Designing a nanobody against a carrier domain-containing protein

How does a binder cover a greasy patch that is ringed by charges? This site on a carrier domain-containing protein sets helical leucines and a valine among serines, an arginine and aspartates. Burying hydrocarbon is generally favorable, but any polar group stripped of water along the way needs a new partner.

The target sequence is: MNTAPRYIALRRILSESARLDVPVDQIEDATDLYDHGLSSLATVQIMLAVEDAFDIEIPDAMLTRRLFQSIDSLAAAVLSLAVNKAEV

The starting binder, a nanobody of 123 residues, is: EVQLVESGGRLVRTGGSLRLSCAASGFTVSTSDMGWFRQAPGKEREVVAAILGEGGRTTHASFVKGRFTISRDNAKNTVYLQMNSLKPEDTAVYYCAAEFEDESNGGAYEEYWGQGTQVTVSS

Computed backbone of the complex, before any changes:
């Protein structure tokens, strides 16, 4: 499990919004979330929660099935969009 | 029995307006996640707009920004999609979806879909 802050925040979001068939702490970073019951409307909830948590706006071109495929795919998008992280 | 009945899809001209309706039965719209999705020929199904939970937070895809508006009428247990300034690229089958905690299934969350309604926008 990646312990970077964005991964911790993503796991919290998933535990609150994704309604998966197992607890999020049993899911690996690369595990396919759709195999664990991720629904189309849950992806909307996750998108909004991610935008709020990271203060980003996810472009439509990234709102594909692949974005929500795993914790890794979400983490990659967050990193890409939050280019100027407030790490000082 | 959970049902989602979409209506209002038809042929309209570019620049026209259309309102889609999704009448729900067997569950309460006001406490559910509801959304409109569309699938155009040769494309994946994509979210158009959603209205989420009891708070009623709405979101709209940026490709419809300013043109489409999701709303709900809790007294009629119905969700709407108002579509203005229609373009040929809006041509698709539009689907209503719902997700809520289903008491009859041990409280598990279930996702339900309508059969879709065809919207066609001509030049």
């Amino acid at each position: 499990m990646n312990t970077a802050p964005r991964y911790i925040a993503l796991r919290r979001i998933l535990s609150e919004s994704a309604r998966l068939d197992v607890p999020v702490d049993q899911i690996e970073d690369a595990t396919d979330l759709y195999d664990h019951g991720l629904s189309s409307l849950a992806t909307v909830q996750i998108m909004l929660a991610v935008e709020d948590a990271f203060d980003i706006e996810i472009p439509d071109a990234m709102l594909t099935r692949r974005l929500f495929q795993s914790i890794d795919s979400l983490a990659a998008a967050v990193l890409s969009l939050a280019v100027n992280k407030a790490e000082v | 029995e959970v049902q989602l009945v979409e209506s209002g899809g038809r042929l309209v001209r570019t620049g026209g307006s259309l309102r889609l309706s999704c009448a729900a039965s067997g569950f309460t719209v006001s406490t559910s996640d509801m959304g409109w999705f569309r699938q155009a020929p040769g494309k994946e199904r994509e979210v158009v707009a959603a209205i989420l939970g009891e708070g009623g937070r709405t979101t709209h895809a940026s490709f419809v920004k300013g043109r489409f508006t999701i709303s709900r009428d809790n007294a009629k247990n119905t969700v709407y999609l108002q579509m203005n300034s229609l373009k040929p690229e809006d041509t698709a089958v539009y689907y209503c979806a719902a997700e809520f905690e289903d008491e009859s299934n041990g409280g598990a969350y279930e996702e339900y879909w309508g059969q879709g309604t065809q919207v066609t926008v001509s030049s």

Structures and binding changes alike come from computer predictions for each variant, not from measurement. Numbering runs sequentially along each chain and follows no antibody scheme. Every replacement is made in the binder, on the best design so far, which we call the template.

Problem. Binder Y109, in the CDR3 loop, rests against target R19. What happens to predicted binding when the binder carries Y109R?

Solution. Binding probably deteriorates, so we keep the starting template. The new arginine still touches target R19, but two positive charges now sit close together, and binder E111 loses its packing against target S40. Repulsion and the loss of the aromatic ring may both contribute.

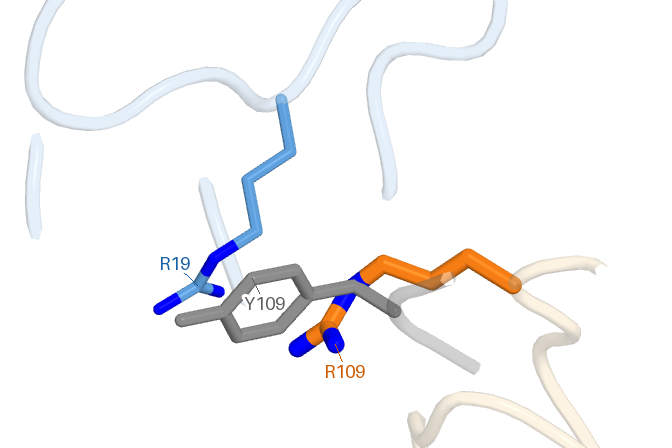
Y109R beside target R19, with the old side chain in gray, the new one in orange and the target in blue. In every panel, a dashed line is a polar contact in that particular model; only those that persist from model to model count as bonds in the text.

Problem. Binder E111, in CDR3, lies against target S39 and S40 and hydrogen-bonds to the backbone of S40 and L41. Is predicted binding worse or better with E111Q?

Solution. Far worse, and the design has no reliably predicted position on the target. Glutamine keeps the shape of glutamate but lacks its charge. Target S40 and L41 begin a helix, where free backbone NH groups welcome an anion, so the charge probably matters.

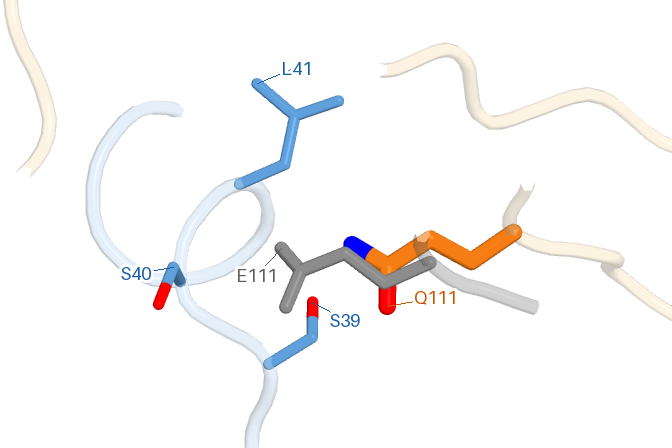
E111Q with target S39, S40 and L41.

Problem. Valine now replaces the same glutamate, next to target S39, S40 and L41. If the E111V design were made, would it lose grip on the target?

Solution. Yes, its grip is predicted to loosen greatly, and no convincing complex emerges. Valine is short and nonpolar, so it presumably leaves the target backbone without a hydrogen-bond partner.

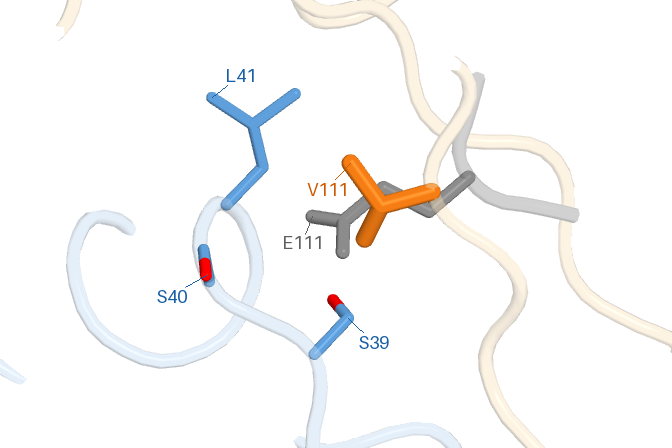
E111V, overlaid on the template's pose, with target S39, S40 and L41.

Problem. Consider asparagine in place of binder E111, the partner of the target backbone at S40 and L41. Is E111N predicted to strengthen or weaken binding?

Solution. It is predicted to weaken it sharply, leaving the binder's placement uncertain. Asparagine can form hydrogen bonds but is neutral and shorter, which suggests that polarity alone is not enough.

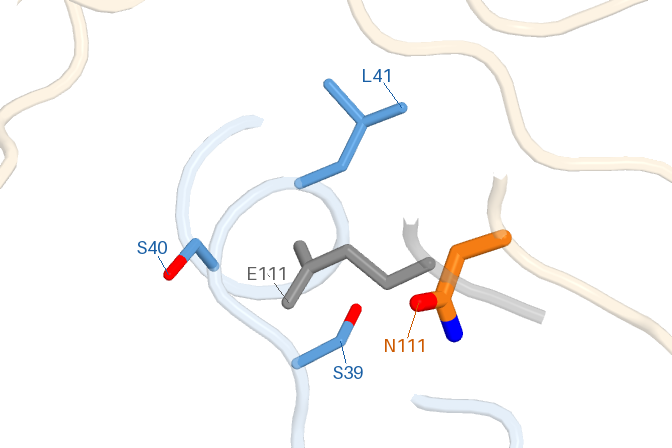
E111N with target S39, S40 and L41.

Problem. Binder E99, in CDR3, forms a salt bridge with target R19, hydrogen-bonds to S39 and leans on L41. Assuming E99H were built, would it beat the template at binding?

Solution. Probably not; it is predicted to fall far short, with no dependable docking arrangement. A mostly neutral histidine ring seems a poor substitute for a carboxylate that serves an arginine and a serine at once.

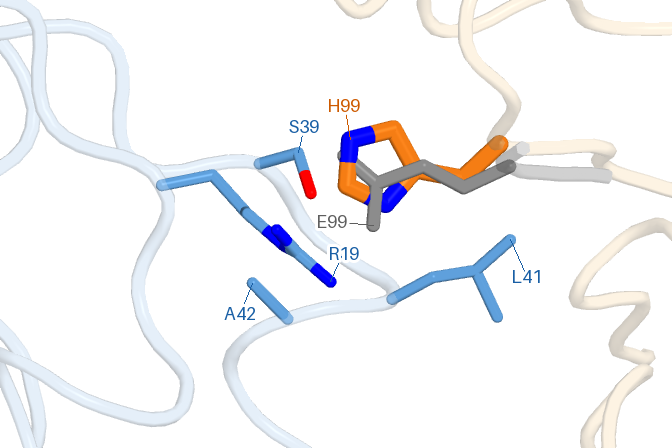
E99H with target R19, S39, L41 and A42.

Problem. Binder T59, in CDR2, sits against target L48. What is your verdict on T59N: a help, a hindrance, or neither?

Solution. A large hindrance to predicted binding, and the complex can no longer be modelled with confidence. Threonine has a methyl group to offer the leucine, whereas asparagine brings a polar amide that is probably costly to bury there.

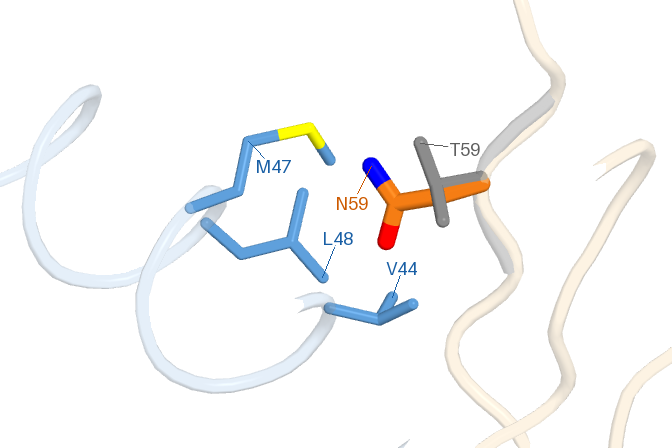
T59N, overlaid on the template's pose, with target V44, M47 and L48.

Problem. Return to binder E99 and its contacts with target R19, S39 and L41. What happens to predicted binding with E99M?

Solution. Binding probably deteriorates a great deal, and no trustworthy pose appears. Methionine could in principle pack against the leucine, so the likelier trouble is the loss of the salt bridge and hydrogen bond.

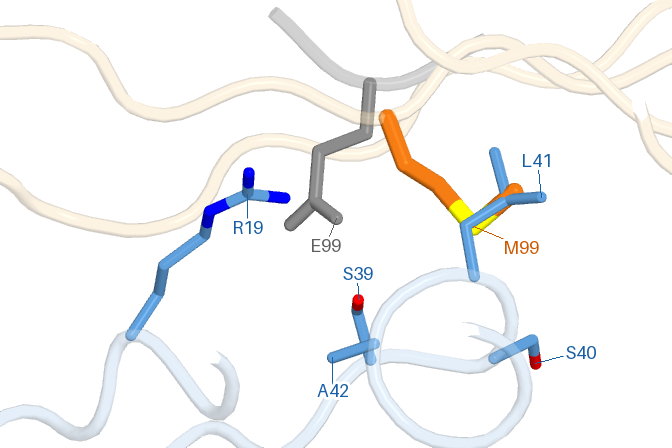
E99M, overlaid on the template's pose, with target R19, S39, S40, L41 and A42.

Problem. Binder G35, in CDR1, only grazes target L41. Is predicted binding worse or better with G35Y?

Solution. Far worse, with no clear way for the partners to fit together. Glycine probably leaves room for target L41, and a tyrosine ring would crowd that space. A residue with little contact can still matter by being small.

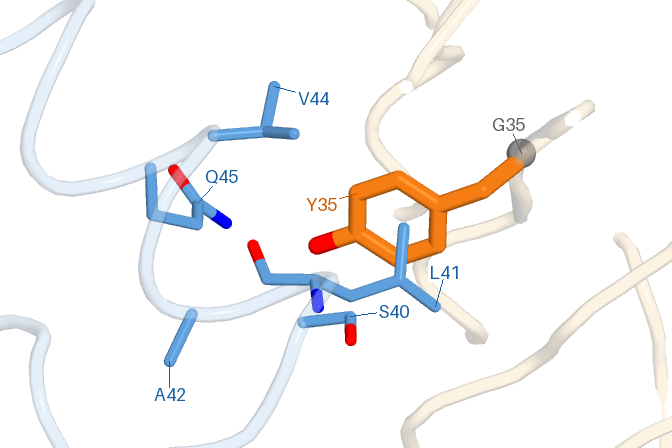
G35Y, overlaid on the template's pose, with target S40, L41, A42, V44 and Q45.

Problem. Binder D33, in CDR1, makes a salt bridge with target R19 and a hydrogen bond to Q45. If D33Q were made, would it lose grip on the target?

Solution. No, its predicted grip stays about the same, and the template keeps D33. Glutamine gives up both polar contacts and settles against target L41. That packing may compensate, or the aspartate may add little while binder E99 also pairs with the arginine.

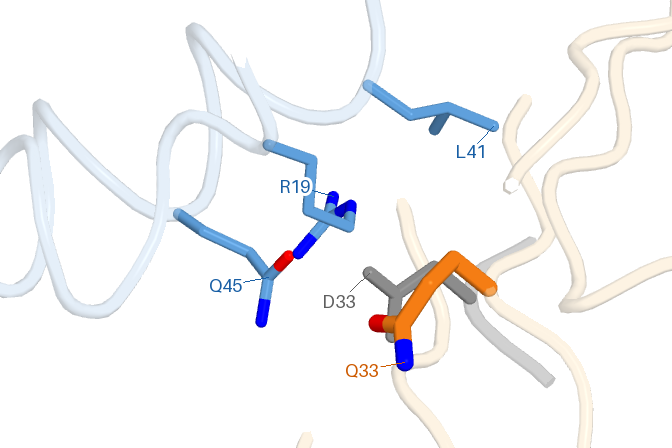
D33Q with target R19, L41 and Q45.

Problem. Recall that binder Y109 lies against target R19. Is Y109W predicted to strengthen or weaken binding?

Solution. It is predicted to strengthen it, and this design becomes the template. Tryptophan keeps the contact with target R19, while binder E111 gains a hydrogen bond to target S39. The broader aromatic face plausibly suits the arginine's flat, positive end, and may help seat the neighboring glutamate.

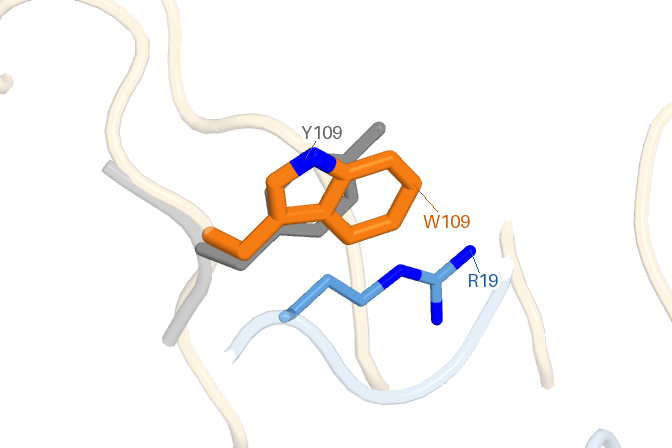
Y109W with target R19.

Problem. Tyrosine now takes the place of binder E99, the partner of target R19, S39 and L41. Assuming E99Y were built, would it beat the template at binding?

Solution. Probably not; predicted binding falls steeply and the pose becomes unreliable. Bulk may play a part, but histidine, methionine and tyrosine all lack the negative charge, which is the simplest shared explanation.

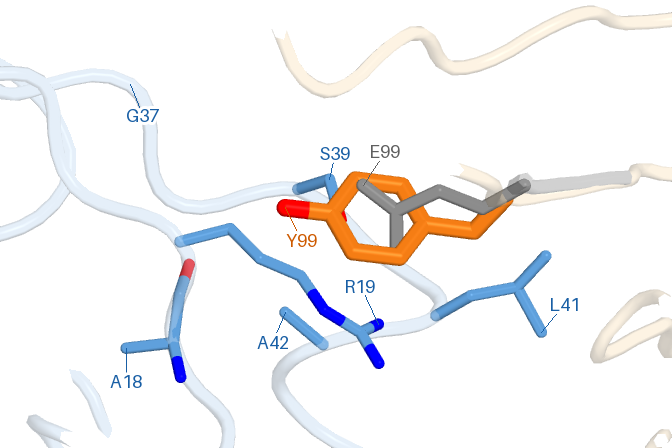
E99Y, overlaid on the template's pose, with target residues including R19, S39 and L41.

Problem. Binder G55, in CDR2, makes no lasting contact with the target. Would you call G55E a help, a hindrance, or neither?

Solution. A help to predicted binding, so G55E joins Y109W in the template. The glutamate makes no lasting contact either, and the contacts therefore do not explain the gain.

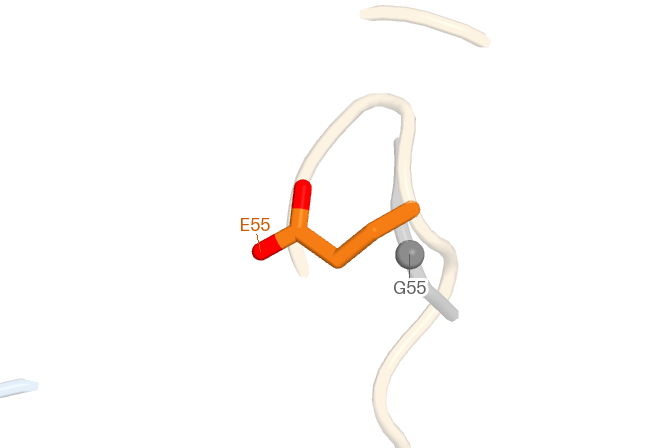
G55E, with no target residue near enough to draw.

Problem. Binder E101, in CDR3, has no regular partner on the target. What happens to predicted binding when the binder carries E101R?

Solution. Binding probably stays level, and the replacement is not carried forward. Arginine also finds no regular partner, which may be why even reversing the charge matters so little.

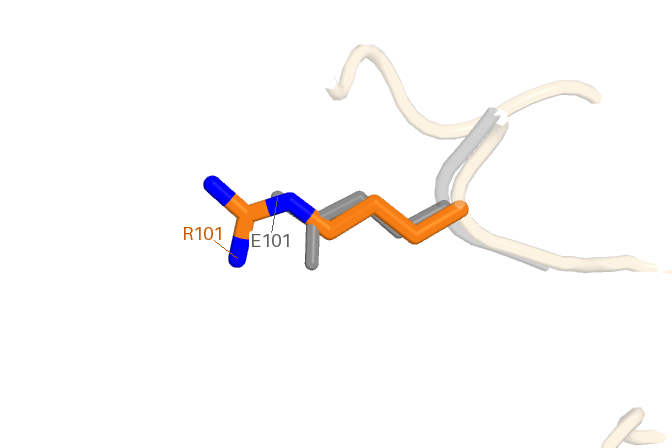
E101R, with no target residue within drawing range.

Problem. Binder E54, in CDR2, does not consistently touch the target. Is predicted binding worse or better with E54P?

Solution. Neither; it is essentially unchanged, and the template keeps E54. Proline adds no consistent contact, and the loop apparently tolerates its stiffer backbone.

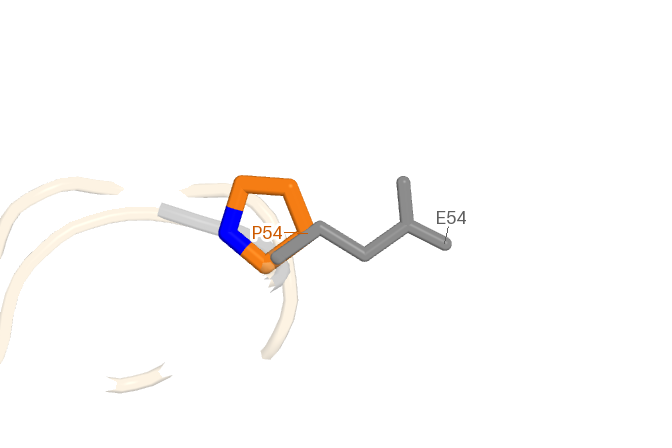
E54P, with no target residue close enough to show.

Problem. Binder E110 lies between W109 and E111 in CDR3, without a stable target contact of its own. If E110T were made, would it lose grip on the target?

Solution. No, its grip is predicted to tighten, and E110T enters the template. Threonine has no stable target contact either. Elsewhere, binder framework residue E44 gains a hydrogen bond to the backbone of target R65, and binder L52 loses its packing against target Q45. A small shift in how the binder sits may be responsible, though the contacts do not establish the cause.

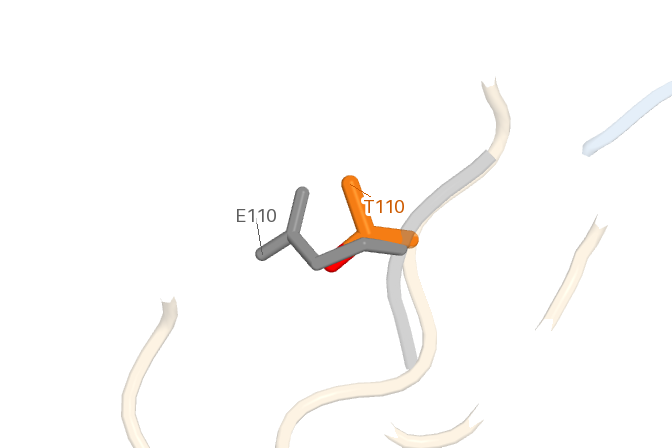
E110T, with no target residue near enough to draw.

Problem. Binder W109 rests against target R19. Is W109D predicted to strengthen or weaken binding?

Solution. It is predicted to weaken it, so tryptophan stays. Aspartate still touches target R19 and even forms a salt bridge with it. Taken with the tyrosine and arginine designs, this suggests that a broad aromatic surface is worth more here than a charge of either sign.

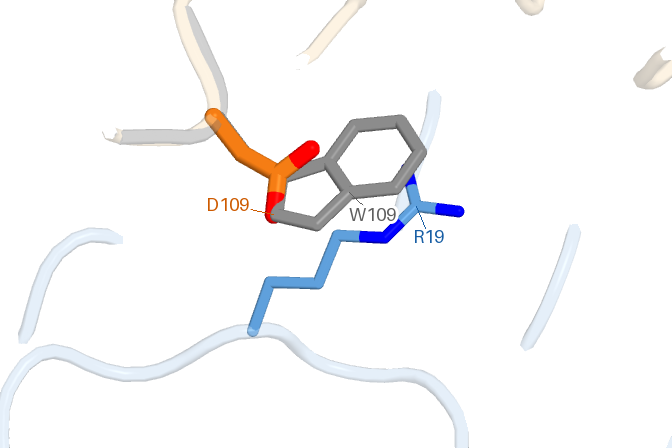
W109D with target R19.

Problem. Binder E111 touches target S39 and S40 and bonds to the backbone of S40 and L41. Assuming E111R were built, would it beat the template at binding?

Solution. Probably not; it is predicted to trail far behind, with no credible bound arrangement. Arginine brings a positive charge and hydrogen-bond donors to a helix end that likely needs the opposite.

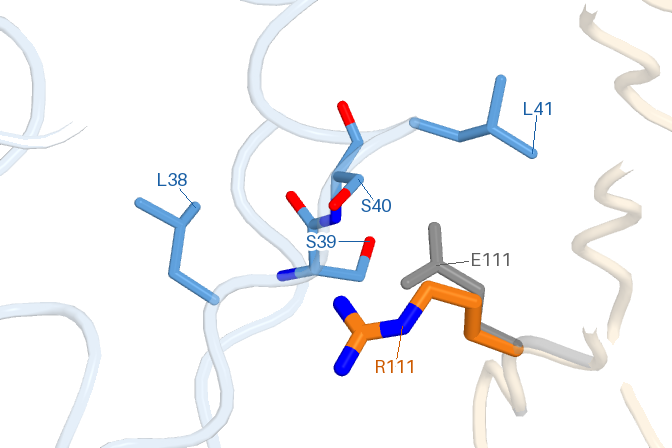
E111R, overlaid on the template's pose, with target L38, S39, S40 and L41.

Problem. Proline replaces that same glutamate beside target S39, S40 and L41. What is your verdict on E111P: a help, a hindrance, or neither?

Solution. A severe hindrance to predicted binding, and the binder's position is again in doubt. Proline may distort the loop, but the missing carboxylate is probably reason enough, as with every other replacement tried here.

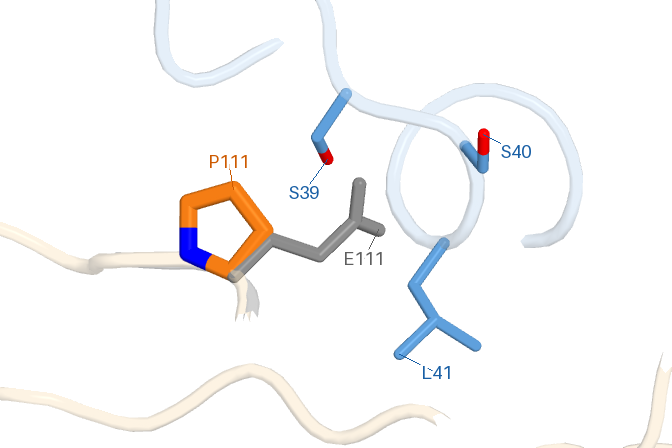
E111P, overlaid on the template's pose, with target S39, S40 and L41.

The best design overall carries G55E, Y109W and E110T. It ranks far above the start in predicted binding, and its interface is modelled with confidence.

Its sequence is: EVQLVESGGRLVRTGGSLRLSCAASGFTVSTSDMGWFRQAPGKEREVVAAILGEEGRTTHASFVKGRFTISRDNAKNTVYLQMNSLKPEDTAVYYCAAEFEDESNGGAWTEYWGQGTQVTVSS

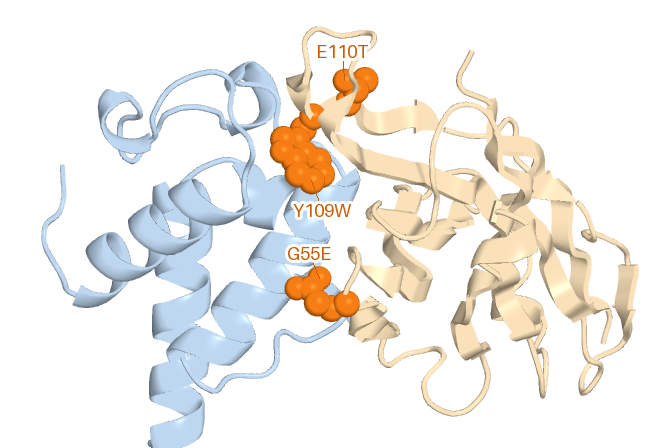
The whole final complex, with the target in pale blue, the binder in pale orange and the side chains that differ from the start as orange spheres.

What, then, does this target want from a binder? Above all, the predictions favor glutamate at binder position 111, facing the helix start at target S40 and L41, and at binder position 99, linking target R19 and S39. They also favor a large aromatic residue at binder 109 against target R19, threonine over asparagine at binder 59 against target L48, and glycine over a bulky ring at binder 35.

Around this core, the modelled interface places binder F37, V47 and W113 over target S40, L41 and V44, pairs binder R57 with target D52, and holds target D60 through binder S62 and F63, although no replacement tests these positions. Away from direct contact, the predictions prefer glutamate at binder 55 and threonine at 110, and are indifferent to the replacements tried at 33, a contact position, and at 54 and 101. They argue against removing either key carboxylate, trading the aromatic residue at 109 for a charged one, or crowding the target's leucines with bulk or a polar amide.